# A minibinder against an Exiguobacterium DUF309 protein

A tryptophan stands out on the helical surface of this target, a DUF309 domain-containing protein from Exiguobacterium, where it has both nonpolar and charged neighbors. The binder is an 82-residue miniprotein. All structures and changes in binding described here are computed, and none has been checked by experiment.

Target sequence: MTPFIHYTLLFECHADYFECHEVLEEAWQADGRRHHGYAALIQYAVIHYHLRRDNLIGAKKSLRLLRRKIDIASPYLHELGLDVDSFVAQLDEWPLHTKLPLQQDVRDTVESLKPTFPSTDLSFEQLVHKHLHRDRSEVITERELALLERQRTRNSASPY

Starting binder: MTNDERMVKAFVRVVKKQTGVTLPEEKARILVERVFESSPSFSLYLPNDDSSDYSDDDFERLMFLVFAYSGLSKEELEEALQ

Predicted structure:
């Protein structure tokens, strides 16, 4: 299962926007942060995450960042199987859509996988607030440590 | 003070602690925005101005991650002051 198909299943089957972001963040880092389609879809998941939590300021800032990416991301999104014209039009429609606009062959693949995609044990309330158990200072500390560890590894041939 | 203003001030403090360079807030804002544009995952942690749970220490810790991600050296920061 490709990262984009996995993202789409999480997005449409669970509305688990935090996990959507995690799946593509991992793929984006593994690609050397060069995939502008992944970057755009990470940003899109973040918009949905903020909206569900009534963080309109965070959602608006995230939407502005996504709109700045659209032109450079468009060929990458098209290659992934997104219907880019529909996607861009949907950014101006409220409420934001809970299904991705996919090219037909990719839509068929997603629909064929949905019956066997694992269900979530998380309630709607747990999905909406998933980051609250991880997004306080403790979550920031864990990401801080992970970034410091990556930096230390990158500098292993140098004393600092 | 808005959360954006708190983030920029926190970034200035982090850069001062880490490099000794004192950035004007205008320059710090540009640099922070550039990191947020290049790494969309940082936007996940944007608090709402109406219900911020973040302390000033939390903003400094977030801005430490932003600074580390930027890879900016002291020399590059000093050039930014030009």
């Amino acid at each position: 299962m490709t990262p984009f198909i996995h993202y789409t299943l999480l997005f449409e089957c669970h509305a688990d926007y935090f996990e959507c972001h995690e799946v593509l963040e991992e793929a984006w880092q593994a690609d050397g942060r060069r995939h502008h389609g992944y970057a755009a879809l990470i940003q899109y998941a973040v918009i949905h995450y903020h909206l569900r939590r009534d963080n309109l300021i965070g959602a608006k800032k995230s939407l502005r960042l996504l709109r700045r990416k659209i032109d450079i991301a468009s060929p990458y999104l098209h290659e992934l199987g997104l219907d880019v014209d529909s996607f861009v039009a949907q950014l101006d429609e409220w409420p934001l859509h809970t299904k991705l606009p996919l090219q037909q062959d990719v839509r068929d693949t997603v629909e064929s996988l949905k019956p066997t995609f694992p269900s979530t044990d998380l309630s709607f309330e747990q999905l909406v607030h998933k980051h609250l158990h991880r997004d306080r200072s403790e979550v920031i500390t864990e990401r801080e440590l992970a970034l410091l560890e990556r930096q230390r590894t990158r500098n292993s041939a140098s004393p600092y | 003070m808005t959360n954006d203003e708190r983030m920029v001030k926190a970034f200035v403090r982090v850069v001062k602690k880490q490099t000794g360079v004192t950035l004007p807030e205008e320059k710090a804002r540009i640099l922070v925005e550039r990191v947020f544009e290049s790494s969309p995952s940082f936007s996940l942690y944007l608090p709402n101005d109406d219900s911020s749970d973040y302390s000033d220490d939390d903003f400094e810790r977030l801005m430490f991650l932003v600074f580390a991600y930027s890879g900016l050296s002291k020399e590059e920061l000093e050039e930014a002051l030009q």

The binder meets the target mainly through its short helix 3, the adjoining loops, the end of helix 2 and one face of helix 4. Mutations always refer to the binder, and each candidate is built from and compared with the best design so far.

## Helix 2 and helix 4

F36N+E37D greatly reduces predicted binding. In the starting design, F36 only grazes target L65, while E37 lies against it, forms a salt bridge with target R68 and hydrogen-bonds through its backbone to target K69. The candidate cannot be placed reliably on the target. Aspartate may be too short for the bridge, or losing the aromatic ring may unsettle helix 2, but the effects cannot be separated.

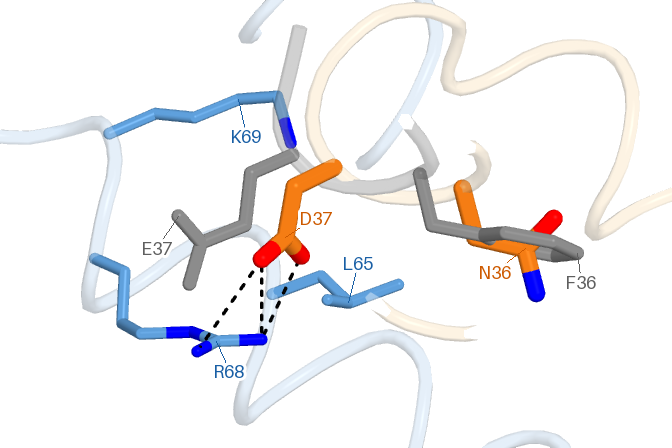
F36N+E37D near target L65, R68 and K69, with old side chains in gray, new ones in orange and target residues in blue. Only one of the repeated predictions is pictured each time, with dashes for its possible hydrogen bonds; the discussion ignores those that don't recur across predictions.

With F64W+L65I, predicted binding is essentially unchanged. The ring at position 64 moves from target E144 and L148 to L147. Binder L65 touched target I140, R143, E144 and L147, whereas isoleucine reaches only R143, and binder R61 loses its hydrogen bonds to target S137 and T141. This face seems to tolerate some reshuffling of hydrophobic side chains. The starting design stays.

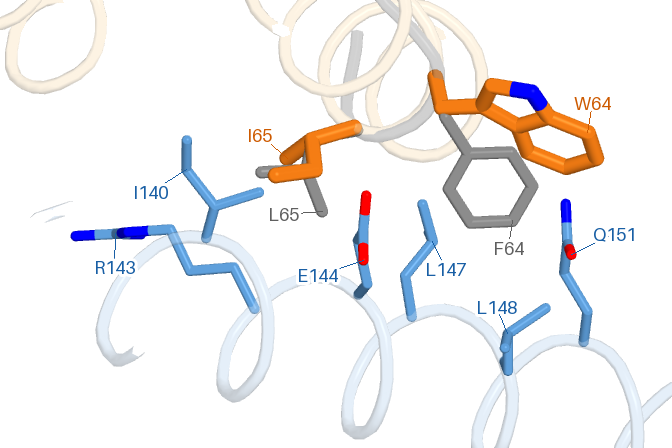
F64W+L65I with target I140, R143, E144, L147 and L148.

## Helix 3 and its partners in helix 4

P40D+F64K sharply reduces predicted binding. P40 normally nestles among target W28, A39, I42, Q43 and K69, and F64 covers target E144 and L148. Both nonpolar rings give way to charges, and no dependable complex emerges. Burying a charge is costly, though either mutation could be responsible.

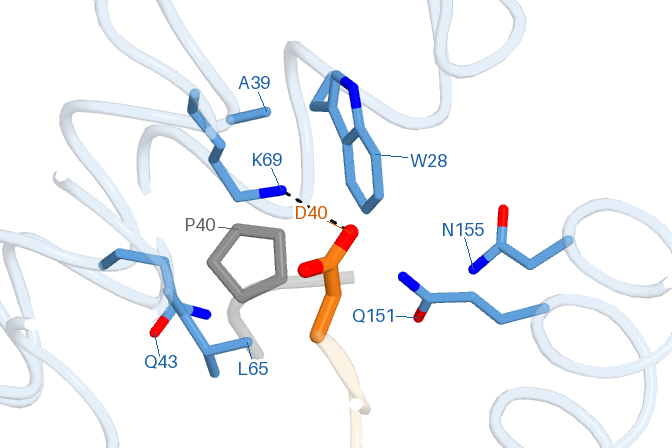
P40D, from P40D+F64K, among target W28, A39, Q43 and K69.

For P40G+R61F, predicted binding is again much reduced. Glycine removes the ring that sits against target W28 and frees a backbone that proline restrains. Phenylalanine cannot reproduce the hydrogen bonds from R61 to target S137 and T141, or its salt bridge to target E144. The binder's position becomes uncertain, and both losses are plausible causes.

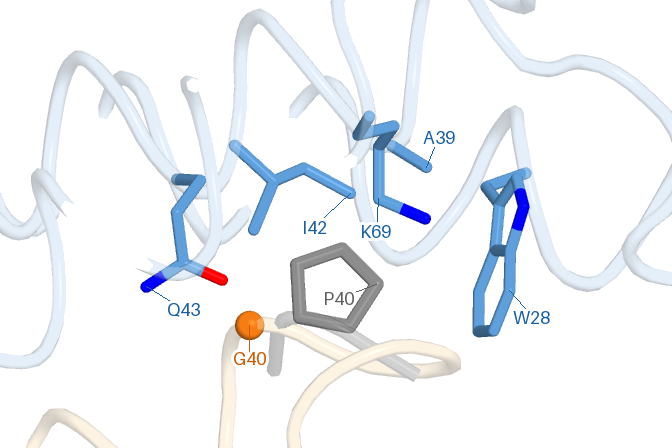
P40G, from P40G+R61F, with target W28, A39, I42, Q43 and K69.

P40D+S41D also brings a large reduction in predicted binding, with no trustworthy placement. Besides removing the proline, it replaces a serine that hydrogen-bonds to target H21 and E25. An aspartate there would probably be repelled by E25. None of these proline replacements is kept.

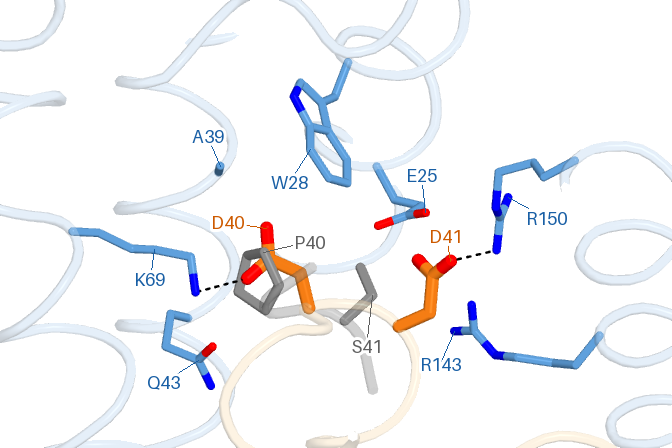
P40D+S41D near target E25, W28, Q43, K69 and R143.

Predicted binding is greatly improved by Y45F+Y69E. Y45 lay against target V139 and R143 and hydrogen-bonded to the arginine, while F45 keeps just the V139 contact. Y69 merely leaned on target R33, but E69 forms a salt bridge with it, and binder S39 gains a hydrogen bond to the same arginine. In helix 4, F64 shifts from target L148 to L147, L65 lets go of L147, and R61 loses its bond to target S137. The new charge pair is an appealing explanation, but neither mutation is tested alone. Both are carried forward in the best design so far.

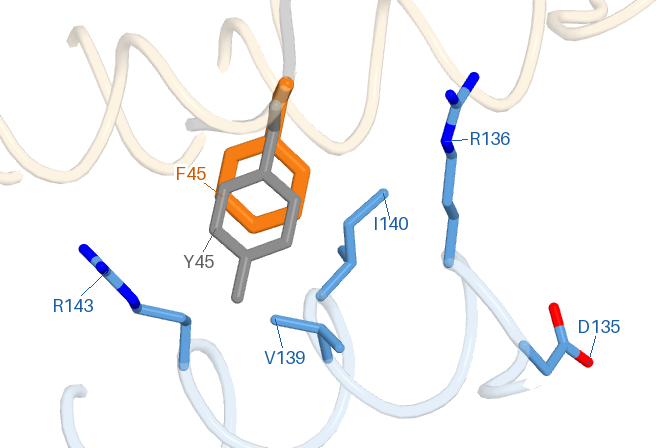
Y45F, from Y45F+Y69E, beside target R136, V139, I140 and R143.

L44Y leaves predicted binding about unchanged. Leucine fits among target F18, H21, V46 and Y49. Tyrosine retains only F18 and Y49, while neighboring binder F45 picks up target I140. This aromatic-rich patch apparently accepts a ring without rewarding it, so L44 stays.

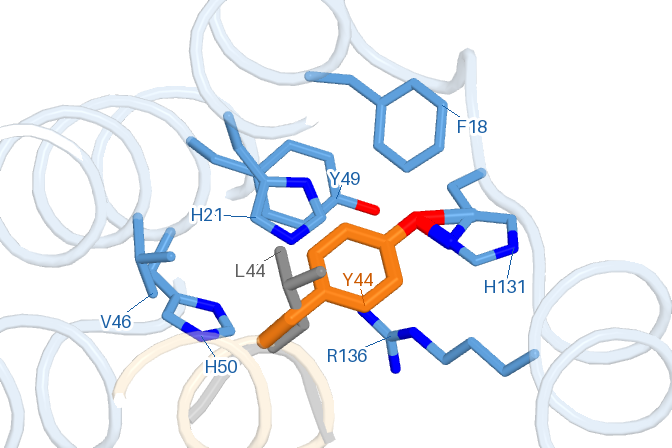
L44Y among target F18, H21, V46 and Y49.

## The loops around helix 3 and nearby residues

Under E33R+L46D, predicted binding is heavily reduced. E33 formed a salt bridge with target R64, and the arginine replacing it finds no consistent partner. L46 rested on target G58 and K61, with a backbone hydrogen bond to target N55, whereas D46 only brushes K61. The binder also docks differently. Charge repulsion and the loss of a nonpolar contact could each contribute.

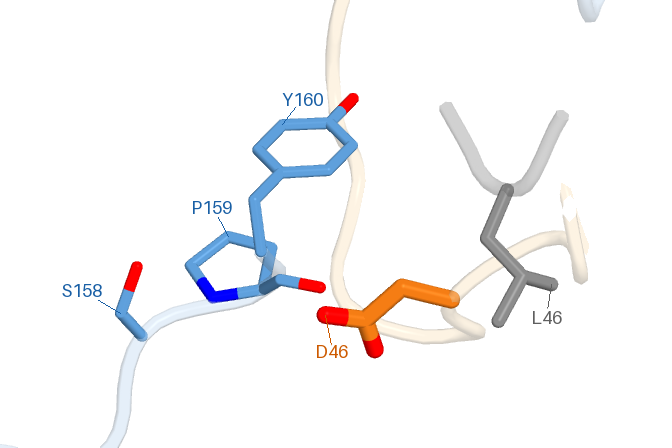
L46D, from E33R+L46D, near target S158, P159 and Y160, with the old binder laid onto the new pose.

S39E+N48H reduces predicted binding. E39 trades the serine's hydrogen bond to target R33 for a salt bridge and touches target W28, but it also comes close to the negative charge of target E25. H48 lies against target N55 much as asparagine did. Repulsion from E25 may outweigh the new bridge, although the histidine cannot be excluded as a cause.

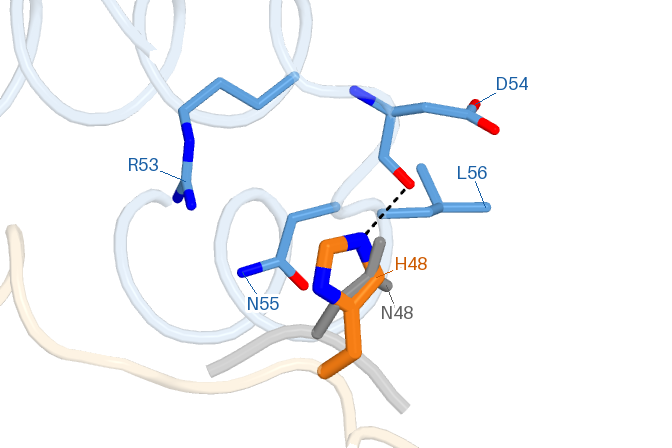
N48H, from S39E+N48H, beside target R53, D54 and N55.

P40G+L46M yields strongly reduced predicted binding and no well-defined complex. Methionine keeps hydrophobic character where leucine met target G58 and K61, while glycine strips away the side chain beside target W28. Given the earlier proline replacements, P40G is the likelier cause, but it is not isolated here.

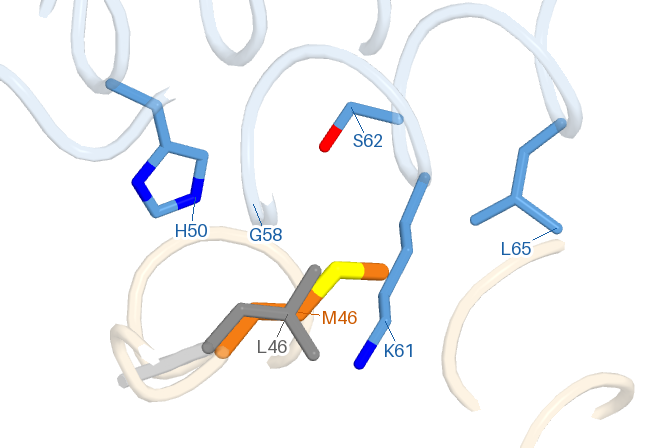
L46M, from P40G+L46M, with target H50, G58, K61, S62 and L65.

With D4N+D49Y, predicted binding is far reduced. In helix 1, D4 forms a salt bridge with target K61, which the neutral N4 hardly reaches. Y49 touches target I57 as D49 did, and binder R61 slips off target I140. The broken bridge is the clearest change, though the pair also removes two negative charges facing a site rich in arginine and lysine.

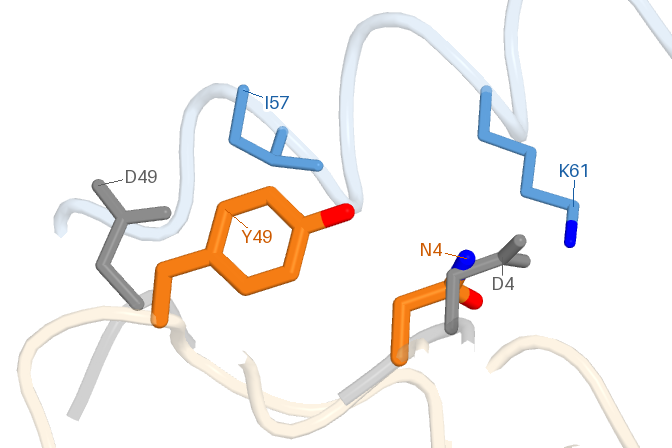
D4N+D49Y with target I57 and K61.

S39V+P40E reduces predicted binding substantially. Valine touches target W28 but gives up the hydrogen bond to target R33. E40 keeps most of the proline's neighbors and adds a salt bridge to target K69, yet loses W28. Elsewhere, contacts along helix 4 rearrange and binder Y54 gains a hydrogen bond to target R136. The new polar contacts apparently cannot make up for what serine and proline provide.

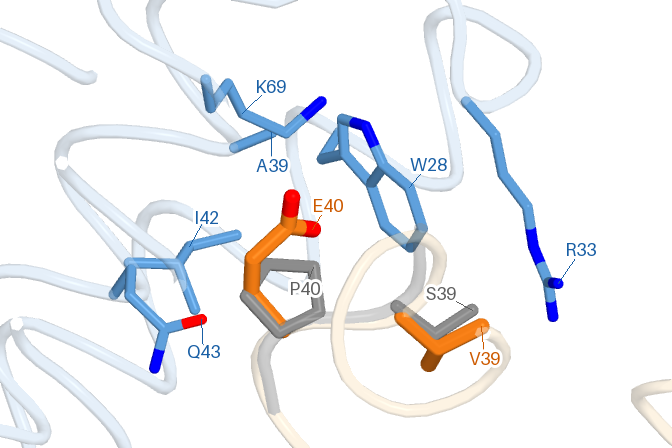
S39V+P40E with target W28, R33, A39, I42, Q43 and K69.

## The body of helix 3

S43Y alone is enough to reduce predicted binding severely. The serine hydrogen-bonds to target Q43, and its backbone bonds to target H50. With tyrosine, the binder no longer settles convincingly on the target, which suggests that there is too little room for an aromatic ring.

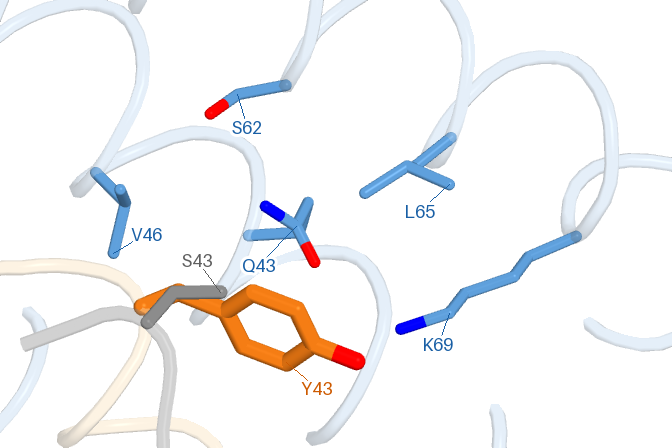
S43Y near target Q43, V46, S62 and L65.

Predicted binding is markedly reduced by S41N. In the best design so far, S41 hydrogen-bonds to both target E25 and R143. Asparagine keeps the bond to E25 but only presses against R143, and binder L65 shifts from target I140 to L147. A small hydroxyl seems better suited to linking these opposite charges, which is also consistent with the earlier S41D candidate.

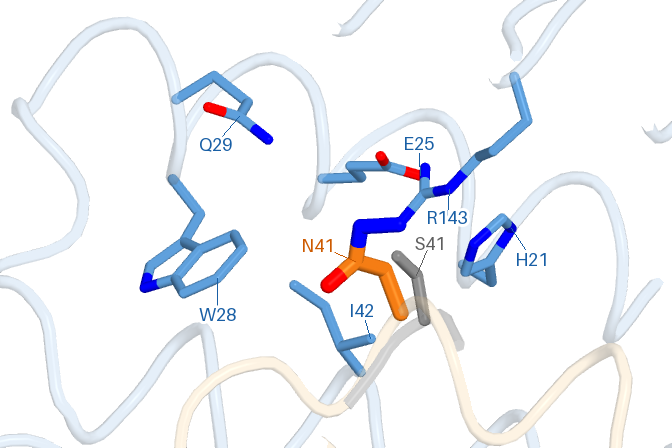
S41N with target H21, E25, W28 and R143.

F42R causes a steep reduction in predicted binding. F42 only skims target R143, and R42 makes no lasting contact. Binder S38 gains a backbone hydrogen bond to target R33, but binder F45, F64 and L65 lose target V139, L147 and R143, respectively. The phenylalanine may support the binder's own shape, holding other side chains in place. A positive charge near R143 may also be unfavorable.

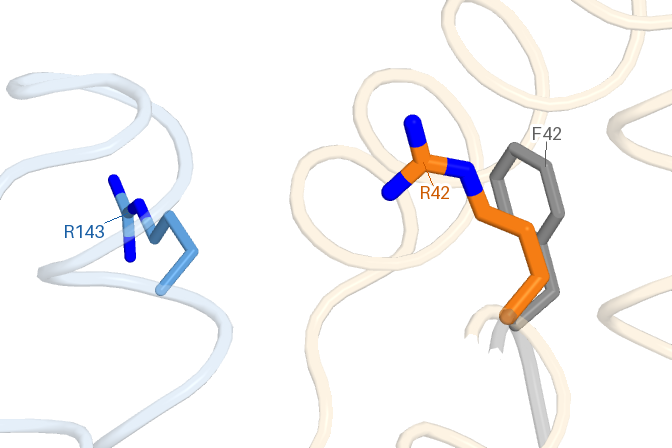
F42R beside target R143.

For P40D+E69F, predicted binding is greatly reduced and the docking is unreliable. Aspartate again replaces the proline beside target W28, and phenylalanine cannot form the salt bridge that E69 makes with target R33. The separate value of that bridge therefore remains unknown.

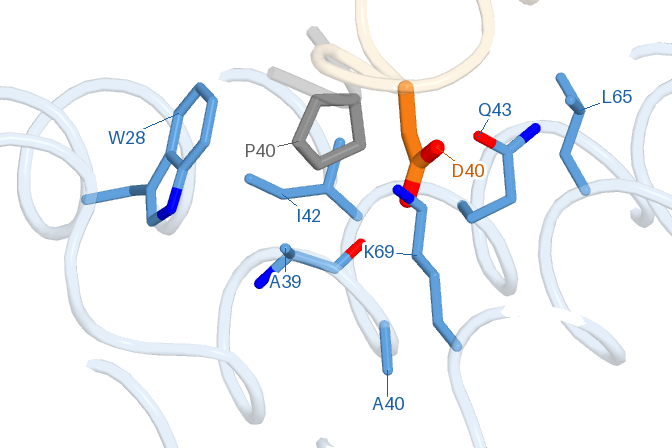
P40D, from P40D+E69F, among target W28, A39, I42, Q43 and K69.

## The start of helix 4 and the preceding loop

D58E improves predicted binding. D58 makes only glancing contact with target S137 and I140, and E58 is similarly marginal near target R136. Binder F45 gains contact with target I140. Glutamate generally suits helices better than aspartate and reaches farther toward a nearby positive charge, but no salt bridge appears, and the contacts do not clearly explain the gain. D58E joins the best design so far.

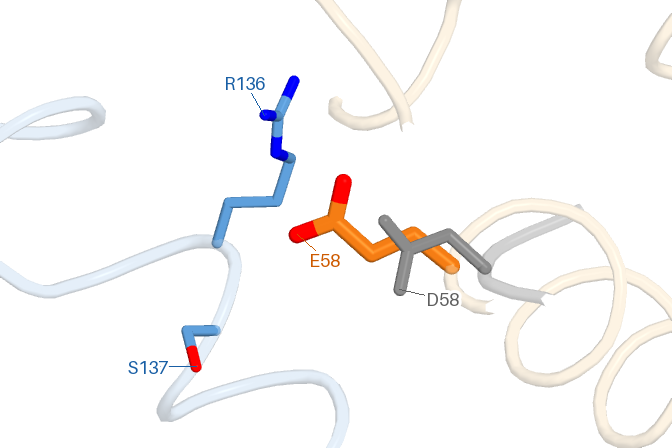
D58E near target R136 and S137.

P47V leaves predicted binding much reduced. The backbone of P47 hydrogen-bonds to target N55, whereas valine sits only loosely near target N55, I57 and R136. Binder S43 also loses contact with target V46, although E58 gains a hydrogen bond to target S137. Proline probably holds the loop in a shape that presents its backbone to N55, and it is retained.

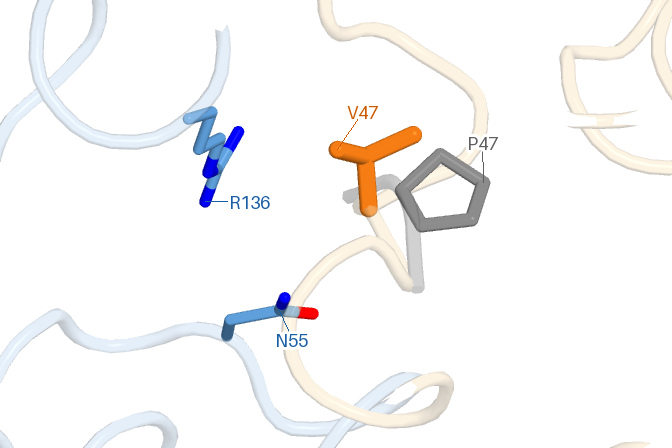
P47V with target N55 and R136.

## What the target wants from a binder

The best design overall carries Y45F+D58E+Y69E. Its modelled interface is confident, and its predicted binding is greatly improved over the start.

Final binder: MTNDERMVKAFVRVVKKQTGVTLPEEKARILVERVFESSPSFSLFLPNDDSSDYSDDEFERLMFLVFAESGLSKEELEEALQ

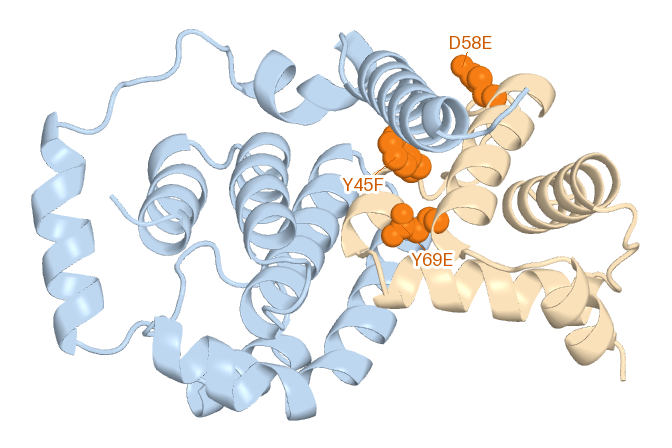
The whole final complex, with the target in pale blue, the binder in pale orange and side chains that differ from the start as orange spheres.

The predictions favor a closely fitted helix 3, with small hydroxyl side chains at binder position 41, between target E25 and R143, and at 43, beside target Q43. They favor proline at 40 against target W28, although every replacement there came with a second mutation. Hydrophobic side chains suit position 44 by target F18 and Y49, where leucine and tyrosine both serve, and position 45 by target V139 and I140. F42 appears to matter despite its slight contact.

In the loops, the favored residues are serine at 39, leucine at 46 and proline at 47, with the last two offering their backbone to target N55. In helix 4, R61 pairs with target T141 and E144, positions 64 and 65 allow some hydrophobic variation, and glutamate is preferred to aspartate at 58. Around the rim, the predictions favor acids facing the target's positive charges: binder D4 with K61, E37 with R68, D53 with R136 and E69 with R33. The evidence for these comes from modelled contacts and paired mutations.

The predictions argue against enlarging the helix 3 serines, replacing either interface proline, putting a positive charge at 42, or bringing an acid close to target E25. They also suggest that a new salt bridge is not enough when it comes at the cost of a close fit or a like-charged neighbor.